Biochemist: The target is nicotinamidase from Actinomycetes.

Target sequence: MDEVDVVGIATDHCVRATALDAARAGFTTTVLLDLTAGVAAPTVATAVDQLREAGVALRGEPRVG

Starting minibinder: SQRLKNLNKGSINFILEAGNRAVDMVAPPPSPAIKRVIRRHVRRLEREIIRYVRRKFSKKLARKFVRKVRRFARHLRRIAAQ

Predicted starting complex, target first:
């Protein structure tokens, strides 16, 4: 099984989408939240919940705004 | 997956030689909100991602990833400069 770390911009948009896709494809997926930045607090919170629910490992905290 | 490969024009895909590990850096199409986030964070993220890559991977592989991270950061700065 392949592992993927996901970093970049934005936590609540492309990072979320890429990490969810990776998890659905069977990758062991981690988002390094310290190495992401998000657009807005509500959408970041929703994205984090979605990632956890999908079994994506999360490390650290994103900067928002 | 095909979506992973297709989602980000600035994405850096890494070939994992010993651990099947990849780091994918993603950038969305620009919007004013996204440009603001880039302007605020790209320098710090570049430094921190490079530090992470150097700790995580062998010296040879880390050099390859660092070049990609720097290219990615330049791309993001170009996007934000409009």
């Amino acid at each position: 099984m392949d592992e993927v770390d996901v970093v970049g911009i934005a936590t609540d948009h492309c990072v979320r989408a890429t990490a969810l896709d990776a998890a659905r494809a069977g990758f062991t997926t981690t988002v390094l939240l310290d190495l992401t930045a998000g657009v807005a607090a509500p959408t970041v919170a929703t994205a984090v919940d979605q990632l956890r629910e999908a079994g994506v490992a999360l490390r650290g905290e994103p900067r928002v705004g | 997956s095909q979506r992973l490969k297709n989602l980000n024009k600035g994405s850096i895909n890494f070939i994992l030689e010993a651990g099947n590990r990849a780091v994918d850096m993603v950038a969305p199409p620009p919007s004013p909100a996204i440009k603001r986030v880039i302007r605020r964070h790209v320098r710090r993220l570049e430094r921190e991602i490079i530090r992470y890559v150097r700790r995580k991977f062998s010296k040879k592989l880390a050099r390859k990833f660092v070049r990609k991270v720097r290219r990615f950061a330049r791309h993001l700065r170009r996007i934000a400069a409009q």

Structural biologist: All structures and outcomes here are computed predictions, not experimental measurements.

Biochemist: What does Leu7Ile, in a binder loop, do in the first trial?

Structural biologist: Predicted binding is essentially unchanged. Leu7 only grazes the target's Asp21, whereas isoleucine rests against Thr18, Asp21, Ala22 and Phe27. The wider contact brings no clear benefit, so the starting design remains the parent, the best design so far and the basis for the next edit.

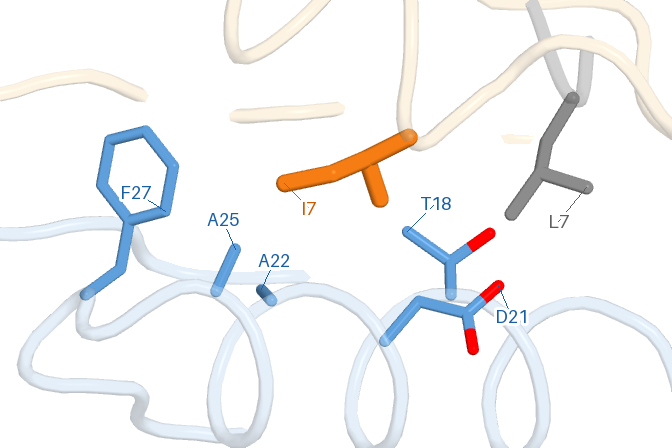
Leu7Ile near target Thr18, Asp21, Ala22 and Phe27, with the old side chain gray, the new one orange and target residues blue. Here and below, any dashes link polar atoms that lie close in one sampled model; the text goes by what most predictions agree on, which may be fewer bonds.

Biochemist: And Gly10Lys, a little further along?

Structural biologist: It improves predicted binding and becomes part of the parent. Neither glycine nor lysine keeps a lasting contact with the target. Elsewhere, binder Arg3 gains a hydrogen bond to the backbone of target Ala25, while binder Leu7 and Val23 meet target Ala22 and Val7, respectively. Replacing a flexible glycine may steady the loop and help indirectly.

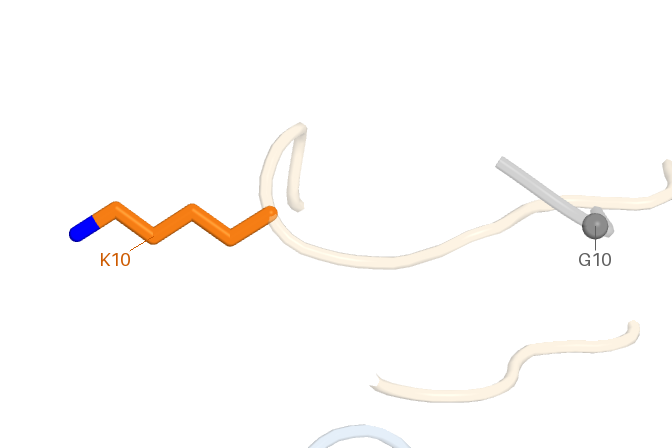
Gly10Lys, with no target residue near enough to show.

Biochemist: What about Ile38Lys, in the binder's second helix?

Structural biologist: Predicted binding stays about level, and the edit is not kept. Isoleucine lies against target Ile9, while lysine reaches Gly65 instead. Binder Val23 and Val37 lose some contacts, but binder Leu76 now meets Ile9, which may compensate.

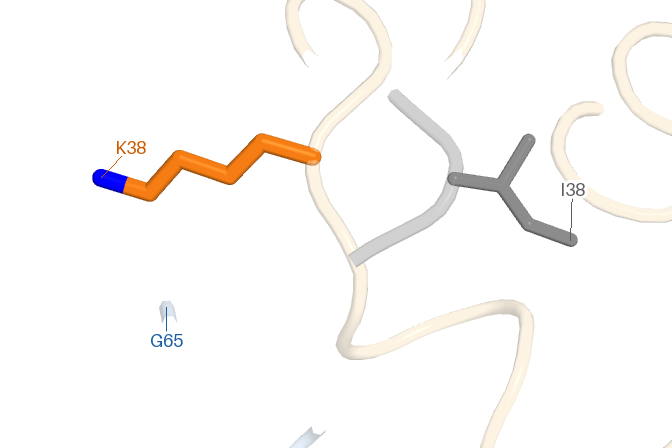
Ile38Lys beside target Gly65.

Biochemist: How does a larger ring in that helix fare, with Tyr52Trp?

Structural biologist: It makes little difference to predicted binding, so tyrosine stays. Both rings cover the target's Leu32 and Leu35. Tyrosine also hydrogen-bonds to target Asp5, which tryptophan simply leans against. The shared hydrophobic contact may matter more than that bond.

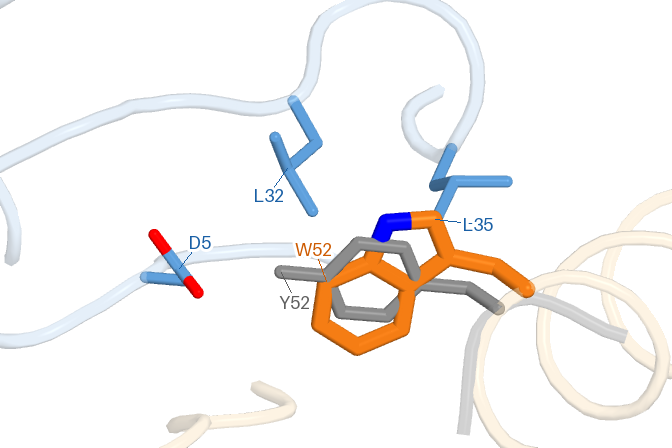
Tyr52Trp with target Asp5, Leu32 and Leu35.

Biochemist: What happens with Leu4Ile, in the binder's first helix?

Structural biologist: Predicted binding is reduced. The parent's leucine nestles against target Val4 and Phe27, but isoleucine holds neither. Binder Arg3 also loses Phe27, and binder Asn8 loses its hydrogen bond to target Thr18. Isoleucine is similarly hydrophobic but branches closer to the backbone, so shape is a likely cause.

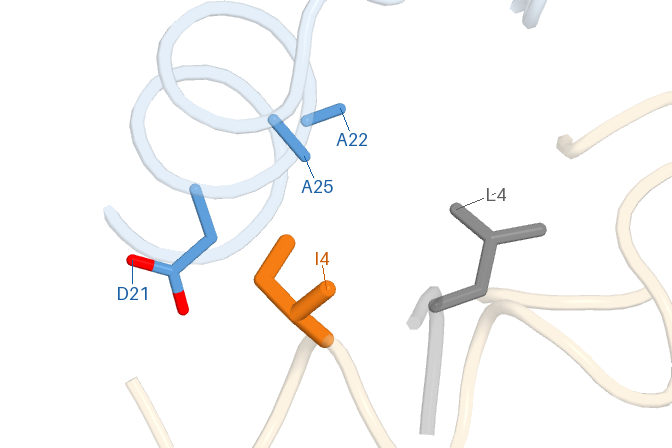
Leu4Ile near target Asp21, Ala22 and Ala25.

Biochemist: And a smaller residue there, Leu4Ala?

Structural biologist: That also reduces predicted binding. The contacts with target Val4 and Phe27 disappear and the binder shifts, releasing its Asn8 and Ser11 from target Thr18 and Cys14. Alanine suits a helix well, so the two trials together suggest that leucine's reach and shape are what count. Leu4 stays.

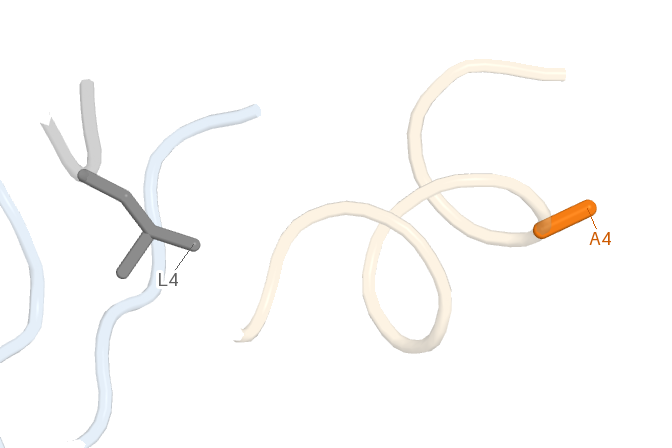
Leu4Ala, with no target residue close enough to draw.

Biochemist: Moving to the binder's second strand, what does Asp24His do?

Structural biologist: There is no appreciable change in predicted binding, and the parent keeps aspartate. Both residues form backbone hydrogen bonds with target Asp5 and Val7, pairing strand to strand. Histidine adds contact with target Val6 and Thr18, to no evident advantage.

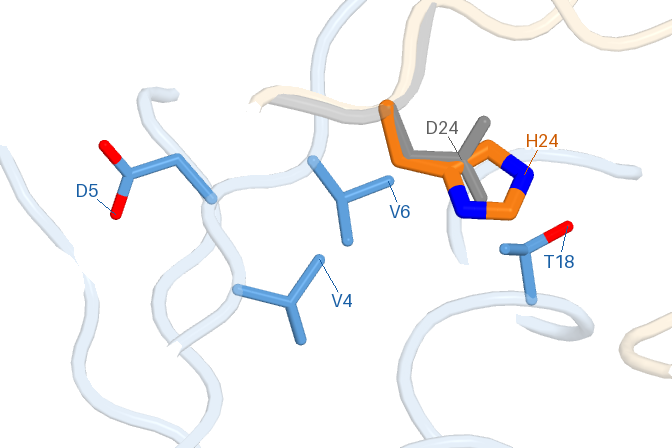
Asp24His with target Val4, Asp5, Val6 and Thr18.

Biochemist: What about Val26Asp, on the same strand?

Structural biologist: Predicted binding is reduced, so valine is retained. It makes backbone hydrogen bonds with target Val7 and Ile9 and tucks against Cys14, Val15 and Thr18. Aspartate keeps none of this, and the binder repositions so that its Asn13 pairs with target Asp5. Burying a charge in that largely nonpolar site is probably too costly.

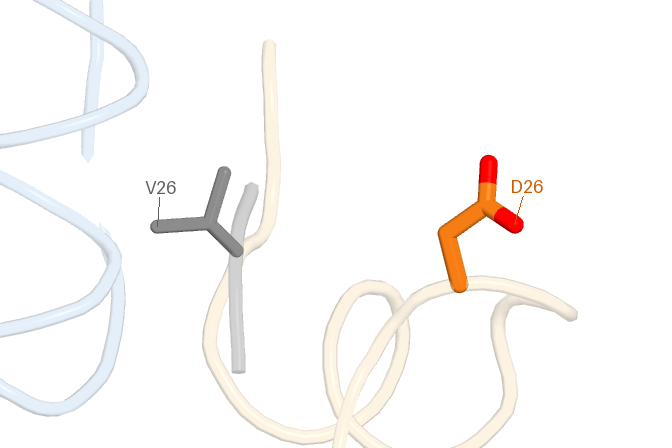
Val26Asp, with no target residue within drawing range.

Biochemist: How does Asn20Tyr turn out, in the loop before that strand?

Structural biologist: This edit reduces predicted binding and is dropped. Asn20 pairs its backbone with that of target Glu3, while tyrosine finds no stable partner. The binder sits differently, and its Arg3 and Asn8 lose their hydrogen bonds to target Ala25 and Thr18. The loop may need a shape that asparagine supports better.

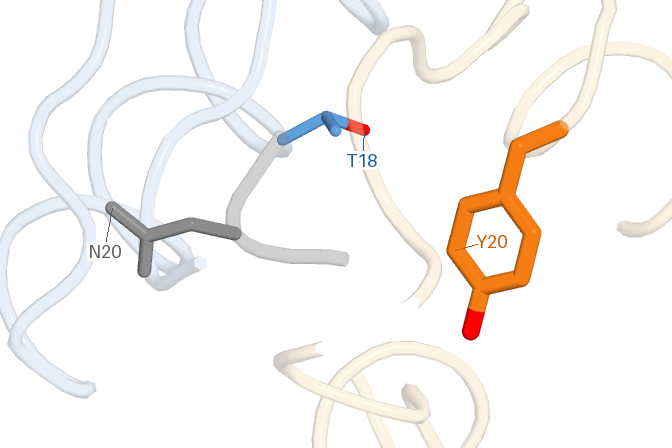
Asn20Tyr with target Thr18.

Biochemist: And Asn20Gly, which removes the side chain?

Structural biologist: Again, predicted binding is reduced. The backbone bond to target Glu3 goes, the binder moves, and its Leu4 leaves target Val4. Since glycine and tyrosine both fall short, bulk alone is an unlikely explanation. Asparagine, which stays, probably helps position the backbone for pairing.

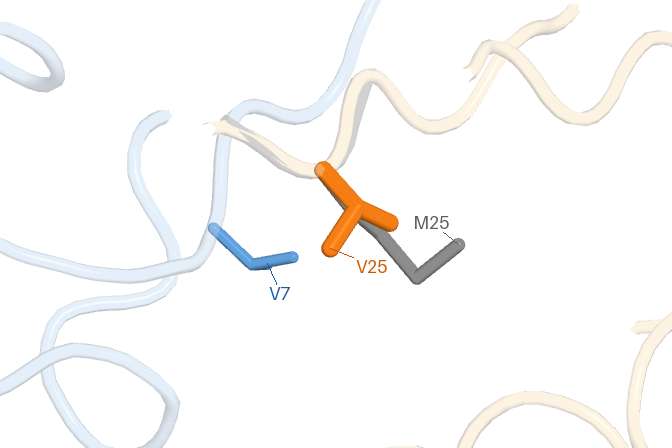
Asn20Gly near target Met1, Asp2 and Glu3.

Biochemist: Back on the binder's second strand, what comes of Met25Val?

Structural biologist: The result is reduced predicted binding, so methionine remains. Both side chains touch target Val7, and the contacts do not explain the difference. The longer, more flexible methionine might fill the space better.

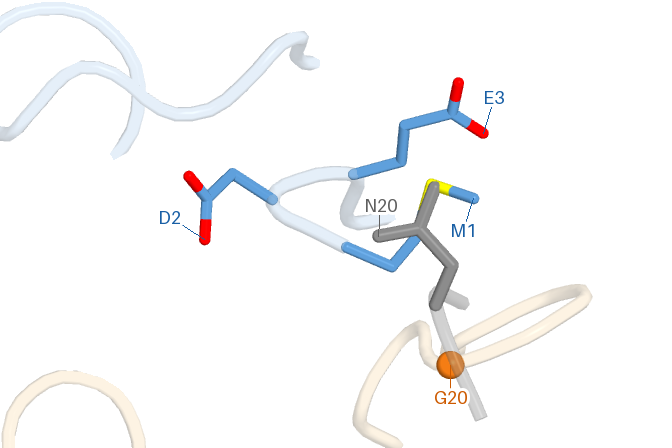
Met25Val beside target Val7.

Biochemist: What does Ile49His do in the second helix?

Structural biologist: Predicted binding is greatly reduced, and the parent stands. Isoleucine sits against both Val7 and Leu35 of the target, while histidine keeps only Leu35. Farther away, binder Asn8 and Ser11 lose target Thr18 and Cys14. A flat, polar ring seems poorly suited to this aliphatic patch.

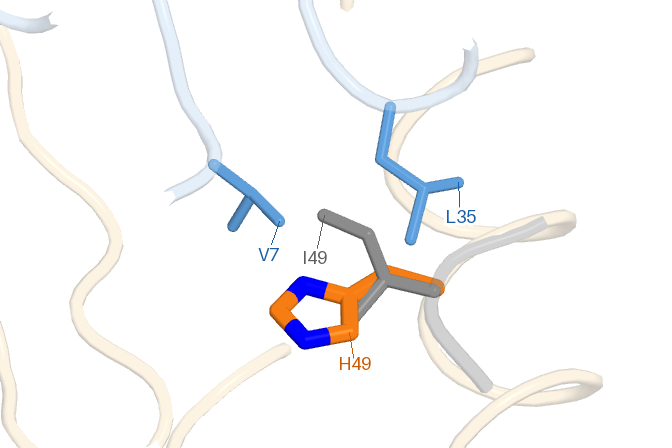
Ile49His with target Val7 and Leu35.

Biochemist: And Ala27Phe, in the second strand?

Structural biologist: It reduces predicted binding, so alanine is kept. Ala27 brushes target Ile9 and Cys14, and phenylalanine makes no sustained contact despite its size. So small a loss hardly explains the result, though the ring may be difficult to accommodate.

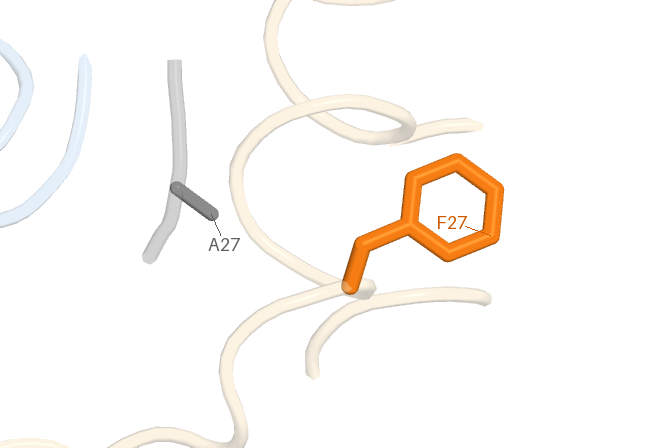
Ala27Phe, with no target residue near enough to appear.

Biochemist: Returning to binder position 24, what about Asp24Ile?

Structural biologist: Predicted binding is improved, and Ile24 joins Lys10 in the parent. The backbone bonds to target Asp5 and Val7 persist, and the side chain now meets target Val4. The gain comes despite losses elsewhere, including binder Leu4's contact with Val4 and binder Arg40's hydrogen bond to target Gly65. Histidine also removes the negative charge without helping, so isoleucine's hydrophobic shape and preference for strands are the likelier reasons.

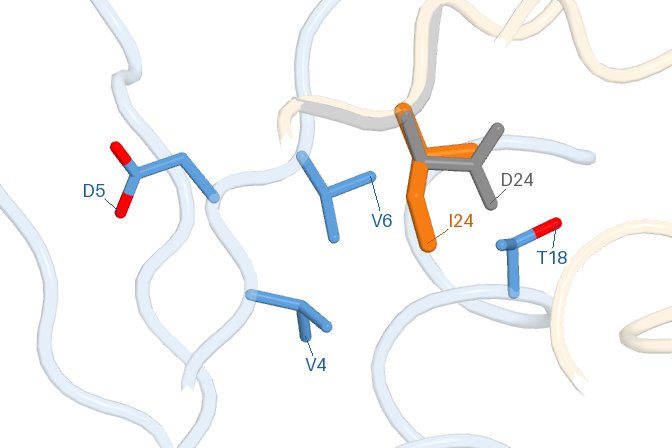
Asp24Ile with target Val4, Asp5, Val6 and Thr18.

Biochemist: How does Arg44Ser, in the second helix, compare with that parent?

Structural biologist: Predicted binding is much the same, and arginine stays. It donates hydrogen bonds to the backbone of target Asp34 and Thr36, but lies against the likewise positive target Arg63. Serine gives up those bonds and forms one with Arg63. Relief from repulsion may offset what is lost.

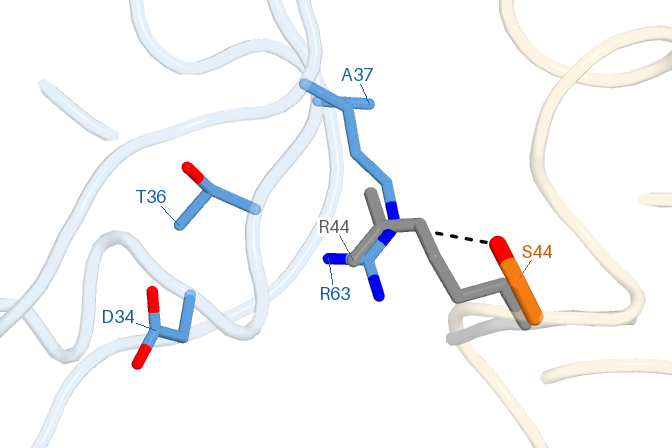
Arg44Ser among target Asp34, Thr36, Ala37 and Arg63.

Biochemist: And Ile34Ala, earlier in that helix?

Structural biologist: It leaves predicted binding about unchanged and is not adopted. Isoleucine only skims target Ile9, Ala10 and Val39, and alanine has no regular contact. Binder Ala33 picks up Val39, while binder Pro28 loses target Cys14. Position 34 appears peripheral.

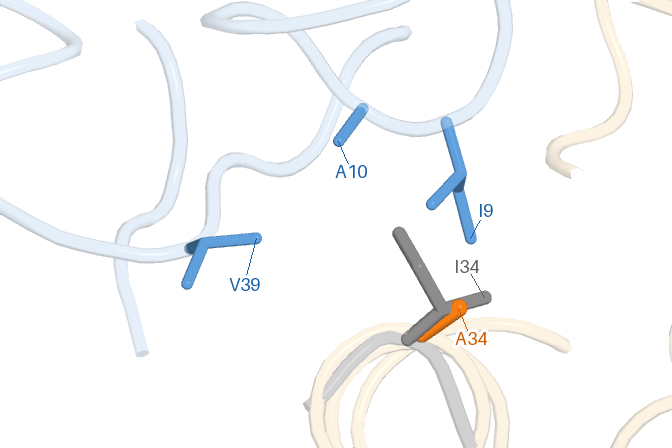
Ile34Ala near target Ile9, Ala10 and Val39.

Biochemist: Which design is best overall?

Structural biologist: The one carrying Gly10Lys and Asp24Ile. Its predicted binding is greatly improved over the start, and its interface is modelled with confidence.

Final sequence: SQRLKNLNKKSINFILEAGNRAVIMVAPPPSPAIKRVIRRHVRRLEREIIRYVRRKFSKKLARKFVRKVRRFARHLRRIAAQ

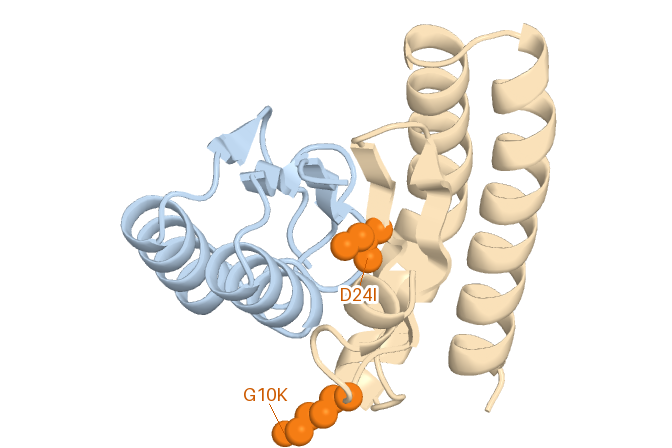
The final complex, with the target pale blue, the binder pale orange and the side chains from Gly10Lys and Asp24Ile as orange spheres.

Biochemist: So what does this target want from a binder?

Structural biologist: The predictions favor backbone pairing along the target from Asp2 to Ile9, made by binder Asn20, Ala22, Ile24 and Val26. They prefer asparagine leading into the strand, branched hydrophobic side chains at 24 and 26, methionine at 25 and a small residue at 27.

Around that strand, they favor nonpolar contacts: binder Leu4 on target Phe27, binder Ile49 on target Val7 and Leu35, and tyrosine or tryptophan at binder position 52 over target Leu32 and Leu35. Lysine is preferred to glycine at binder position 10, even without direct contact, while positions 7, 34, 38 and 44 tolerate the edits tried.

For predicted binding, the changes to avoid in the binder are shortening or rebranching Leu4, tyrosine or glycine at 20, valine at 25, a negative charge at 26, a bulky ring at 27 and, above all, polar histidine in place of Ile49.